# Designing a minibinder against ribose-5-phosphate isomerase B

The target is bacterial ribose-5-phosphate isomerase B.

Target sequence: MIISIACDHGGFPLKTELVKILRAKNYEVLDRGSYDLNRVDYPEYAKAVCEDVVSKTASFGVLICTTGIGMSIYANKWKGIRAALVTNLESAHLTRQHNDSNIITMGARFTSIEDASLYVEAFVNESFEGGRHERRVNMINDKENEQ

Starting binder, the first template: MEEKLKEFYFRYYLEYIEEQYEKNPNITQEEADELAIEPFAEFIVDLYPEYTEEEAKEDMRERLKRYRQ

A model of the two together, with the target as the first chain:
């Protein structure tokens, strides 16, 4: 299982520490940047993670910016991506269980390193429940294919 | 939650200050600390736009003063 992760400058300190924690727990992490505090445009870094997930190079993606909202909006433009902004541990579990999400996004403004670590682990270790949730996910995918 | 996050970022910038010392071993602690004030303030205002740059600079100066005691 490979986790692809990226951030903009606002997410860089959080992403840096999160990558260290995940690797220390033996997760395989593809770090797609950014790599310093210099100002960057978040779509450029989100693109690399979206490519990794769509191509199956990575099983899951994690995107961090100031609020996480722009990352979620951008990632959801990609065919095959279901990106969820997560703000608490319960939503990190539920987005896998109910929405079959393949990317989570987080805001550096709102998320501690401890919580970010918990959210990623909850997300990547959950299973999609299927059943009634599969029908709804299929409706989302059907809409995406109309474009 | 906001104070815990600002303290996390402050501690991240302590490493930046240490790097400035390593690059220029002839500067004083006060000079090294001063180099971090503007970068820290710019970063904080990006995350918390309700702060002015001046407020963020003063926050950093106060944190440094407490840390150095």
């Amino acid at each position: 299982m490979i986790i692809s992760i990226a951030c903009d400058h606002g997410g860089f300190p959080l992403k840096t520490e999160l990558v260290k924690i995940l690797r220390a727990k033996n997760y395989e992490v593809l770090d797609r940047g950014s790599y310093d505090l210099n100002r960057v445009d978040y779509p450029e870094y989100a693109k690399a993670v979206c490519e990794d997930v769509v191509s199956k190079t990575a099983s899951f993606g994690v995107l961090i910016c100031t609020t996480g909202i722009g990352m979620s909006i951008y990632a959801n433009k990609w065919k095959g991506i279901r990106a969820a902004l997560v703000t608490n541990l319960e939503s990190a579990h539920l987005t896998r269980q109910h929405n079959d999400s393949n990317i989570i996004t987080m805001g550096a403004r709102f998320t501690s390193i401890e919580d970010a670590s918990l959210y990623v682990e909850a997300f990547v270790n959950e299973s999609f429940e299927g059943g009634r949730h599969e029908r709804r996910v299929n409706m989302i995918n059907d809409k995406e294919n109309e474009q | 939650m906001e104070e815990k996050l600002k303290e996390f970022y402050f501690r991240y910038y302590l490493e930046y200050i240490e790097e400035q010392y390593e690059k220029n071993p002839n500067i004083t602690q006060e000079e090294a600390d001063e180099l971090a004030i503007e970068p820290f303030a710019e970063f904080i205002v990006d995350l918390y736009p309700e702060y002015t740059e001046e407020e963020a600079k003063e926050d950093m100066r106060e944190r440094l003063k407490r840390y150095r005691q």

All structures and binding effects here are computed predictions, not measurements.

## Y9L, F43M, L47R and E50D

The predicted effect of Y9L, F43M, L47R and E50D on binding is negative. The candidate cannot be placed reliably, so we have only the old contacts. Binder Y9 hydrogen-bonds to the backbone of target A108, F43 covers target G10, P13 and L37, and L47 and E50 engage target R109. Leucine cannot make Y9's side-chain bond, and R47 may repel that arginine, but neither effect is isolated.

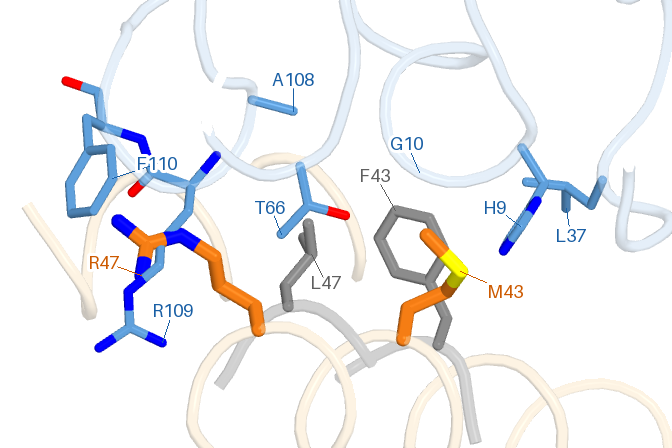
L47R and F43M, laid onto the template's pose near target G10, L37 and R109, with old side chains gray, new ones orange and target residues blue. Each close-up shows one of several predicted models, with close polar atoms joined by dashes; the discussion ignores those that don't recur across predictions.

## F8Y and Y12W

As I read the prediction, F8Y with Y12W is a loss for binding. Both binder residues lie in helix 1 against target P13, with F8 also reaching target E17 and I113. The added hydroxyl or larger ring might crowd this patch, though the modelled placement is too uncertain to tell.

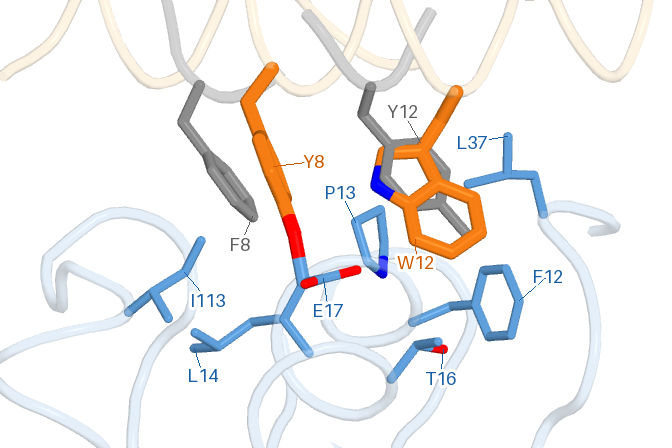
Y12W and F8Y near target P13, E17 and I113.

## Y48W

With Y48W, the binder is predicted to bind much more readily. In the loop after helix 2, Y48 lies against target R109 and hydrogen-bonds to its backbone. Tryptophan gives up the bond but keeps the packing, and I infer that its broader ring makes a better surface for arginine. This becomes the template.

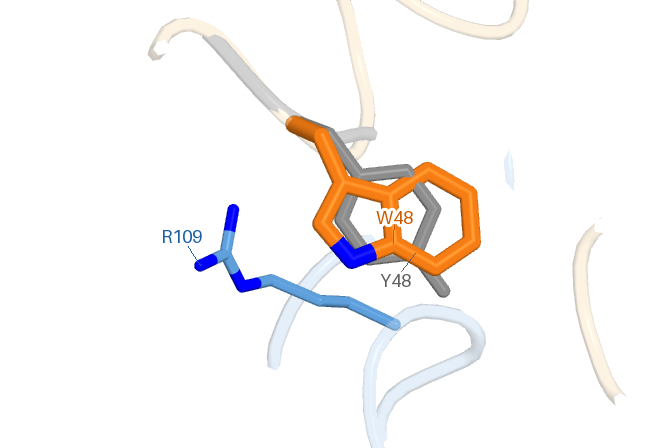
Y48W beside target R109.

## L5F

Put simply, L5F makes the modelled binder stick less tightly. In helix 1, L5 touches target F110 and S112, and phenylalanine extends that to target R109 and T111. Meanwhile binder F43 loses target L37, so the larger ring may shift the binder at a cost elsewhere. The template keeps leucine.

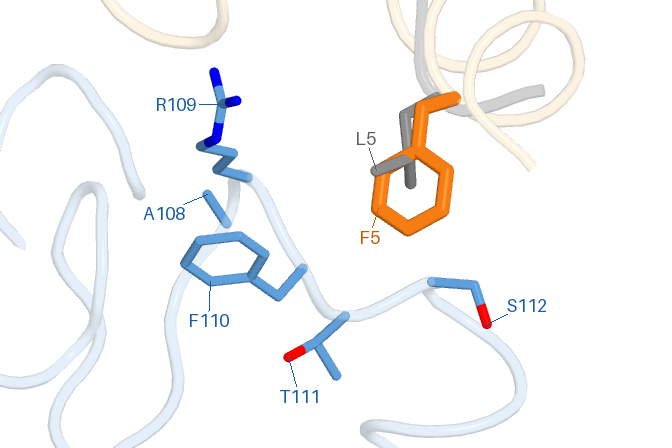
L5F beside the target stretch from A108 to S112.

## K4R, L5K, Y12H and L47F

Once K4R, L5K, Y12H and L47F are introduced, the predicted binder is far weaker, with no dependable position on the target. Arginine could preserve binder K4's salt bridge to target E114, but K5 puts a charge where leucine meets target F110. H12 offers less surface to target P13, and F47 brings a rigid ring toward target G10. Any of these could contribute.

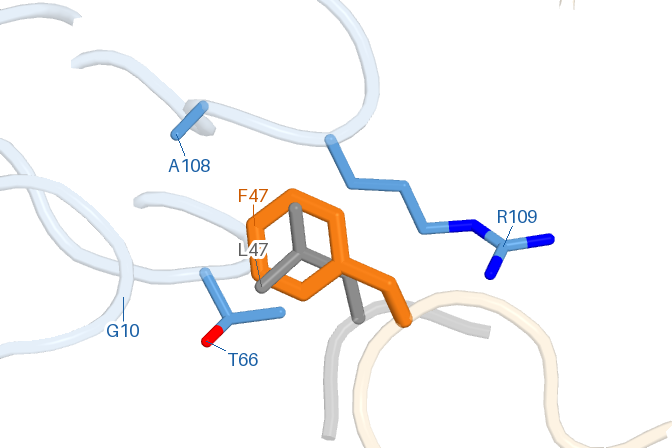
L47F near target G10, T66, A108 and R109.

## L5F, Y12Q, E42K and F43L

The computed effect of L5F, Y12Q, E42K and F43L is strongly positive, and all four enter the template. Binder F5 rests against target F110, T111 and S112. Q12 keeps target P13 but releases target F12 and T16, while L43 keeps target G10 and P13 but releases L37. Position 42 only grazes target R39, before and after.

Elsewhere, binder K4 trades target E114 for S112, E15 pairs with target K20, and P39 meets target L37. Binder Y9 loses its backbone hydrogen bond, and Y13 leaves target L37. Since L5F alone is unfavorable, context matters: perhaps smaller residues at 12 and 43 let the helices settle around the new ring.

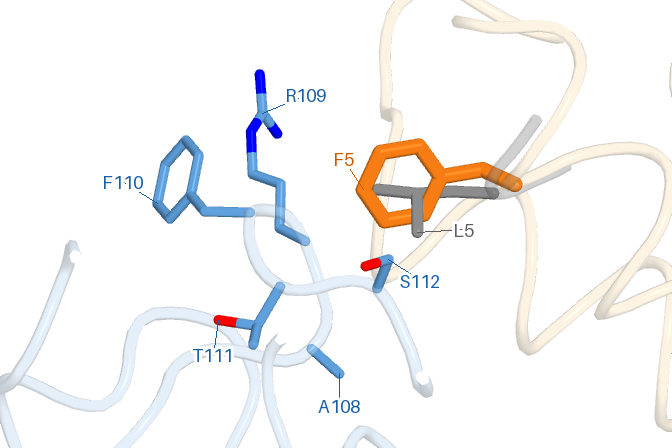
L5F near target F110, T111 and S112.

## K4E and L43I

The way I see it, K4E with L43I is a large predicted loss, leaving the docking unresolved. Binder K4 touches target S112, and reversing its charge may be unwelcome so near target E114. Isoleucine branches close to the backbone and may fit target G10 and P13 less well than L43 does.

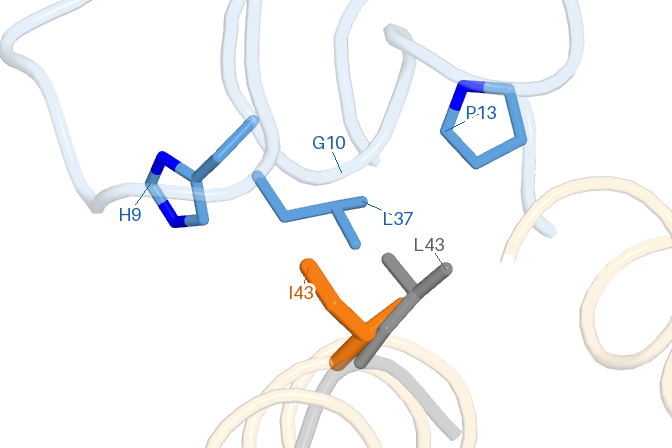
L43I near target G10, P13 and L37.

## F5L, F8R, Q12R and E50D

Given F5L, F8R, Q12R and E50D, the binder is expected to bind far less readily, and no trustworthy arrangement emerges. I suspect F8R, which replaces a ring against target P13, L14, E17 and I113 with a charged chain. But the candidate also shrinks binder F5, adds charge beside target P13 and shortens E50 near target R109, so that remains a guess.

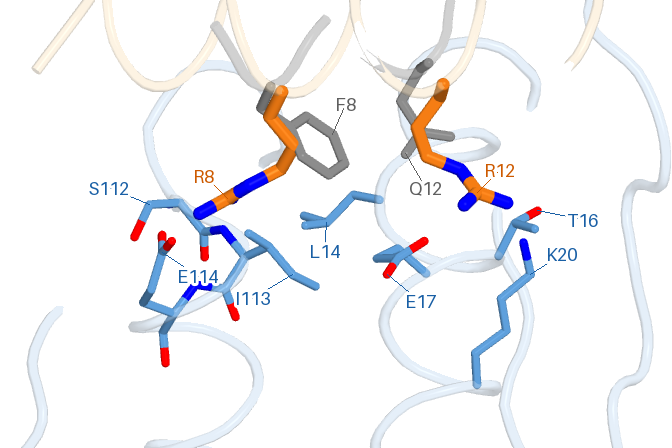
F8R and Q12R, laid onto the template's pose near target L14, E17, K20 and I113.

## L47D

In short, L47D makes the binder stick far less tightly in the prediction, which finds no convincing fit. Binder L47, at the end of helix 2, nestles against target G10, T66 and A108, and its backbone hydrogen-bonds to target R109. Aspartate probably loses that packing and pays to shed its water, despite the nearby positive charge.

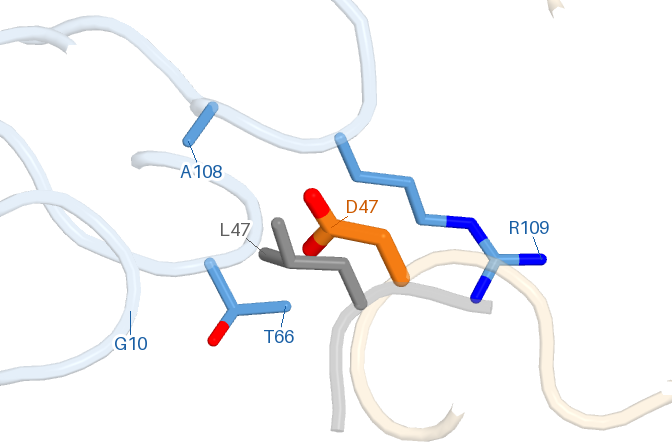
L47D, laid onto the template's pose near target G10, T66, A108 and R109.

## Y13L and P39A

Once Y13L and P39A are in, the design becomes a tighter predicted binder and the new template. Binder position 13 has no persistent target contact either way. A39 only brushes target L37, which P39 contacted, and binder Y16 now meets that leucine. Removing proline may steady helix 2, or the smaller side chains may make room for Y16.

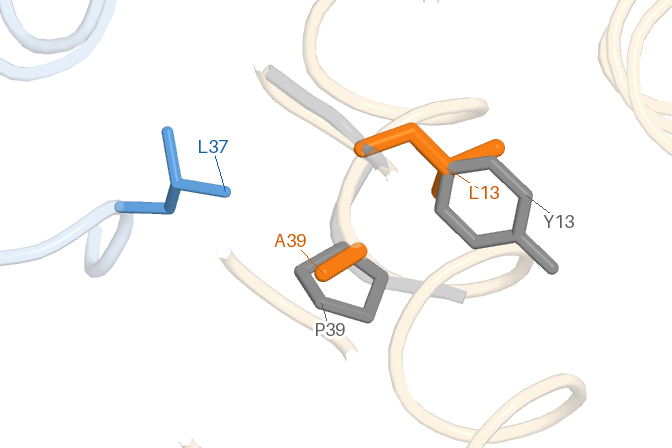
P39A and Y13L with target L37.

## Q12N and K42H

The predicted effect of Q12N and K42H is neutral, so the template stands. Binder N12 touches target P13 as glutamine does, and H42 stays as marginal to target R39 as lysine. Both positions seem to allow some latitude.

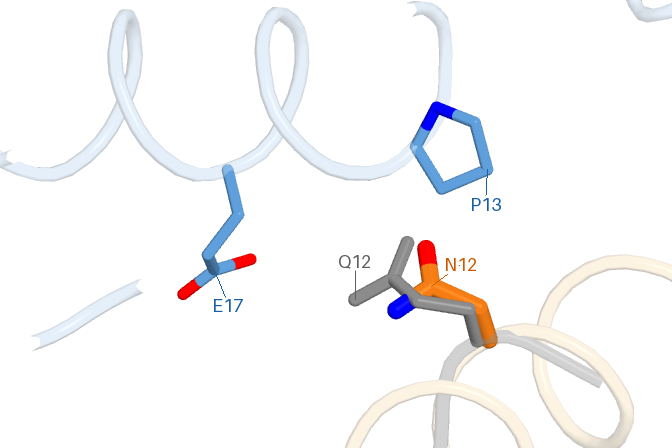
Q12N near target P13 and E17.

## Q12K and E50W

To my eye, Q12K with E50W is a non-event for predicted binding, and neither is kept. Binder K12 retains target P13 and gains a salt bridge to target E17, but approaches the like charge of target K20. W50 gives up the loop's salt bridge to target R109, while binder D46, W48 and P49 make new contacts with that arginine. These changes may cancel.

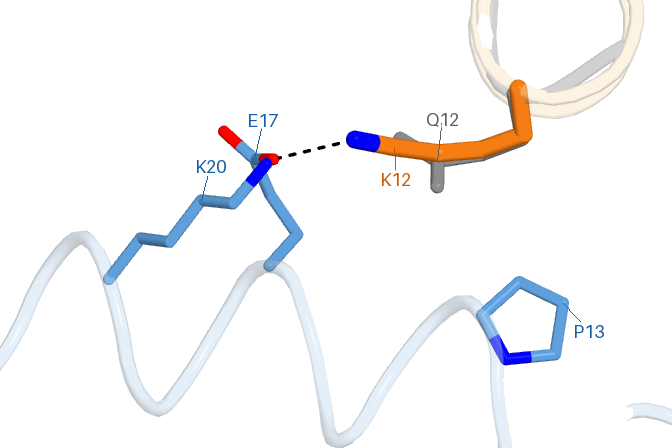
Q12K near target P13, E17 and K20.

## W48D

Carrying W48D, the modelled binder binds much less readily. Tryptophan lies against target R109, whereas aspartate finds no lasting partner. Binder L47 and P49 pick up that arginine, but L47 loses target G10 and T66, and E50 loses its salt bridge. The ring appears to organize this corner in a way an opposite charge cannot.

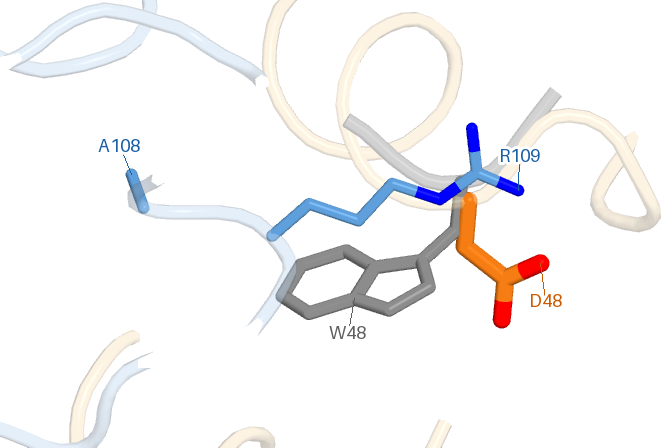
W48D beside target A108 and R109.

## Y9L and F40V

Put simply, Y9L with F40V is predicted to loosen binding greatly, and the candidate has no reliable placement. Binder Y9 contacts target P13, and F40 in helix 2 contacts target L37. Replacing both rings with smaller side chains could leave gaps at the interface or between the binder's helices.

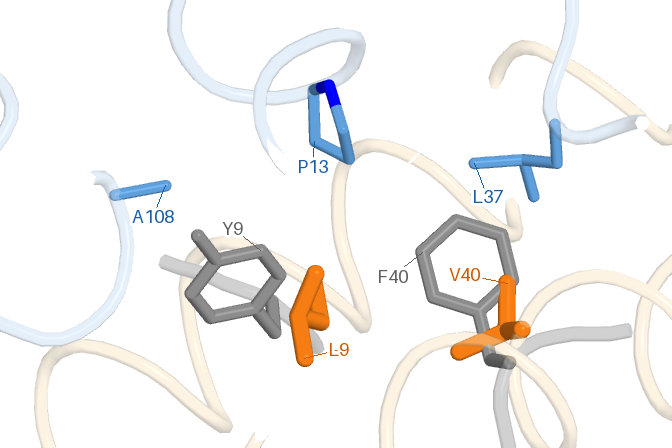
Y9L and F40V near target P13, L37 and A108.

## K4Q, F5G, F8Y and E15D

With K4Q, F5G, F8Y and E15D, the predicted binder becomes far weaker and its position uncertain. Glycine removes the binder's ring from target F110 through S112 and may destabilize helix 1. Binder Y8 adds a hydroxyl near target L14 and I113, Q4 drops a charge beside target S112, and D15 may fall short of target K20. Their contributions cannot be separated.

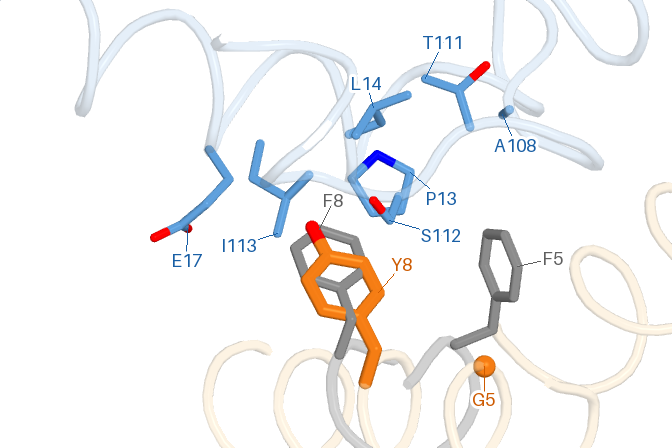
F8Y and F5G near target P13, L14, S112 and I113.

## E15S and L47W

The computed effect of E15S and L47W is negative. Binder S15 escapes the like charge of target E17 but loses the salt bridge to target K20. W47 keeps leucine's contacts, adding packing with target R109 and a hydrogen bond to target T66. Binder Y16 also gains contacts, yet K4 loses target S112, and F5 loses target F110 and S112. The bulky ring may lever helix 1 away, though the lost salt bridge could matter too.

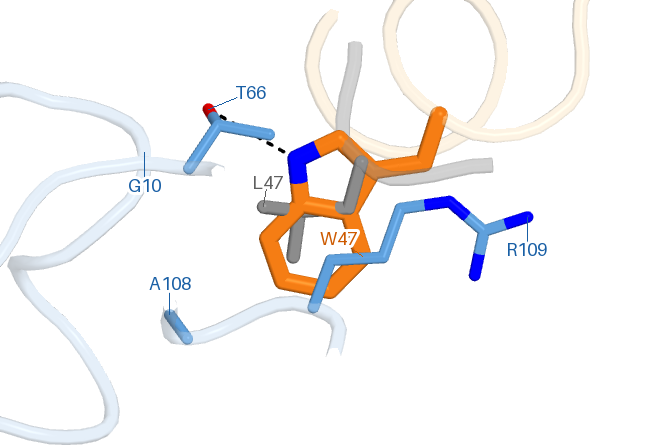
L47W near target G10, T66, A108 and R109.

## The final design

The best design is the Y13L and P39A candidate, which also carries L5F, Y12Q, E42K, F43L and Y48W. Its modelled interface is confident, and its predicted binding is far better than the starting binder's.

Final sequence: MEEKFKEFYFRQLLEYIEEQYEKNPNITQEEADELAIEAFAKLIVDLWPEYTEEEAKEDMRERLKRYRQ

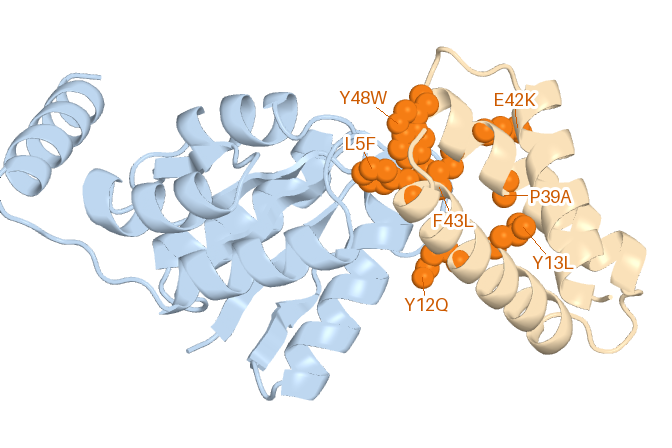
The final complex, with the target pale blue, the binder pale orange and side chains that differ from the start as orange spheres.

## What this target wants

The predictions favor a largely nonpolar face with charged edges. The clearest evidence concerns the binder's L47, against target G10, T66 and A108, and W48, against target R109. They favor a medium hydrophobic side chain at 47 and a broad aromatic at 48, and strongly disfavor aspartate at either.

Mostly from combined mutations, they also favor binder F8, Y9 and L43 around target P13, and Y16 and F40 against target L37. F5 suits target F110 through S112, but is favored only alongside other changes. Binder positions 12 and 42 tolerate several polar residues. At the edges, binder E15 pairs with target K20, D46 with target R39, and E50 with target R109, though that last bridge appears replaceable.

The predictions argue against burying charge, stripping rings from the central face, or adding bulk that wins local contacts while costing others across the interface.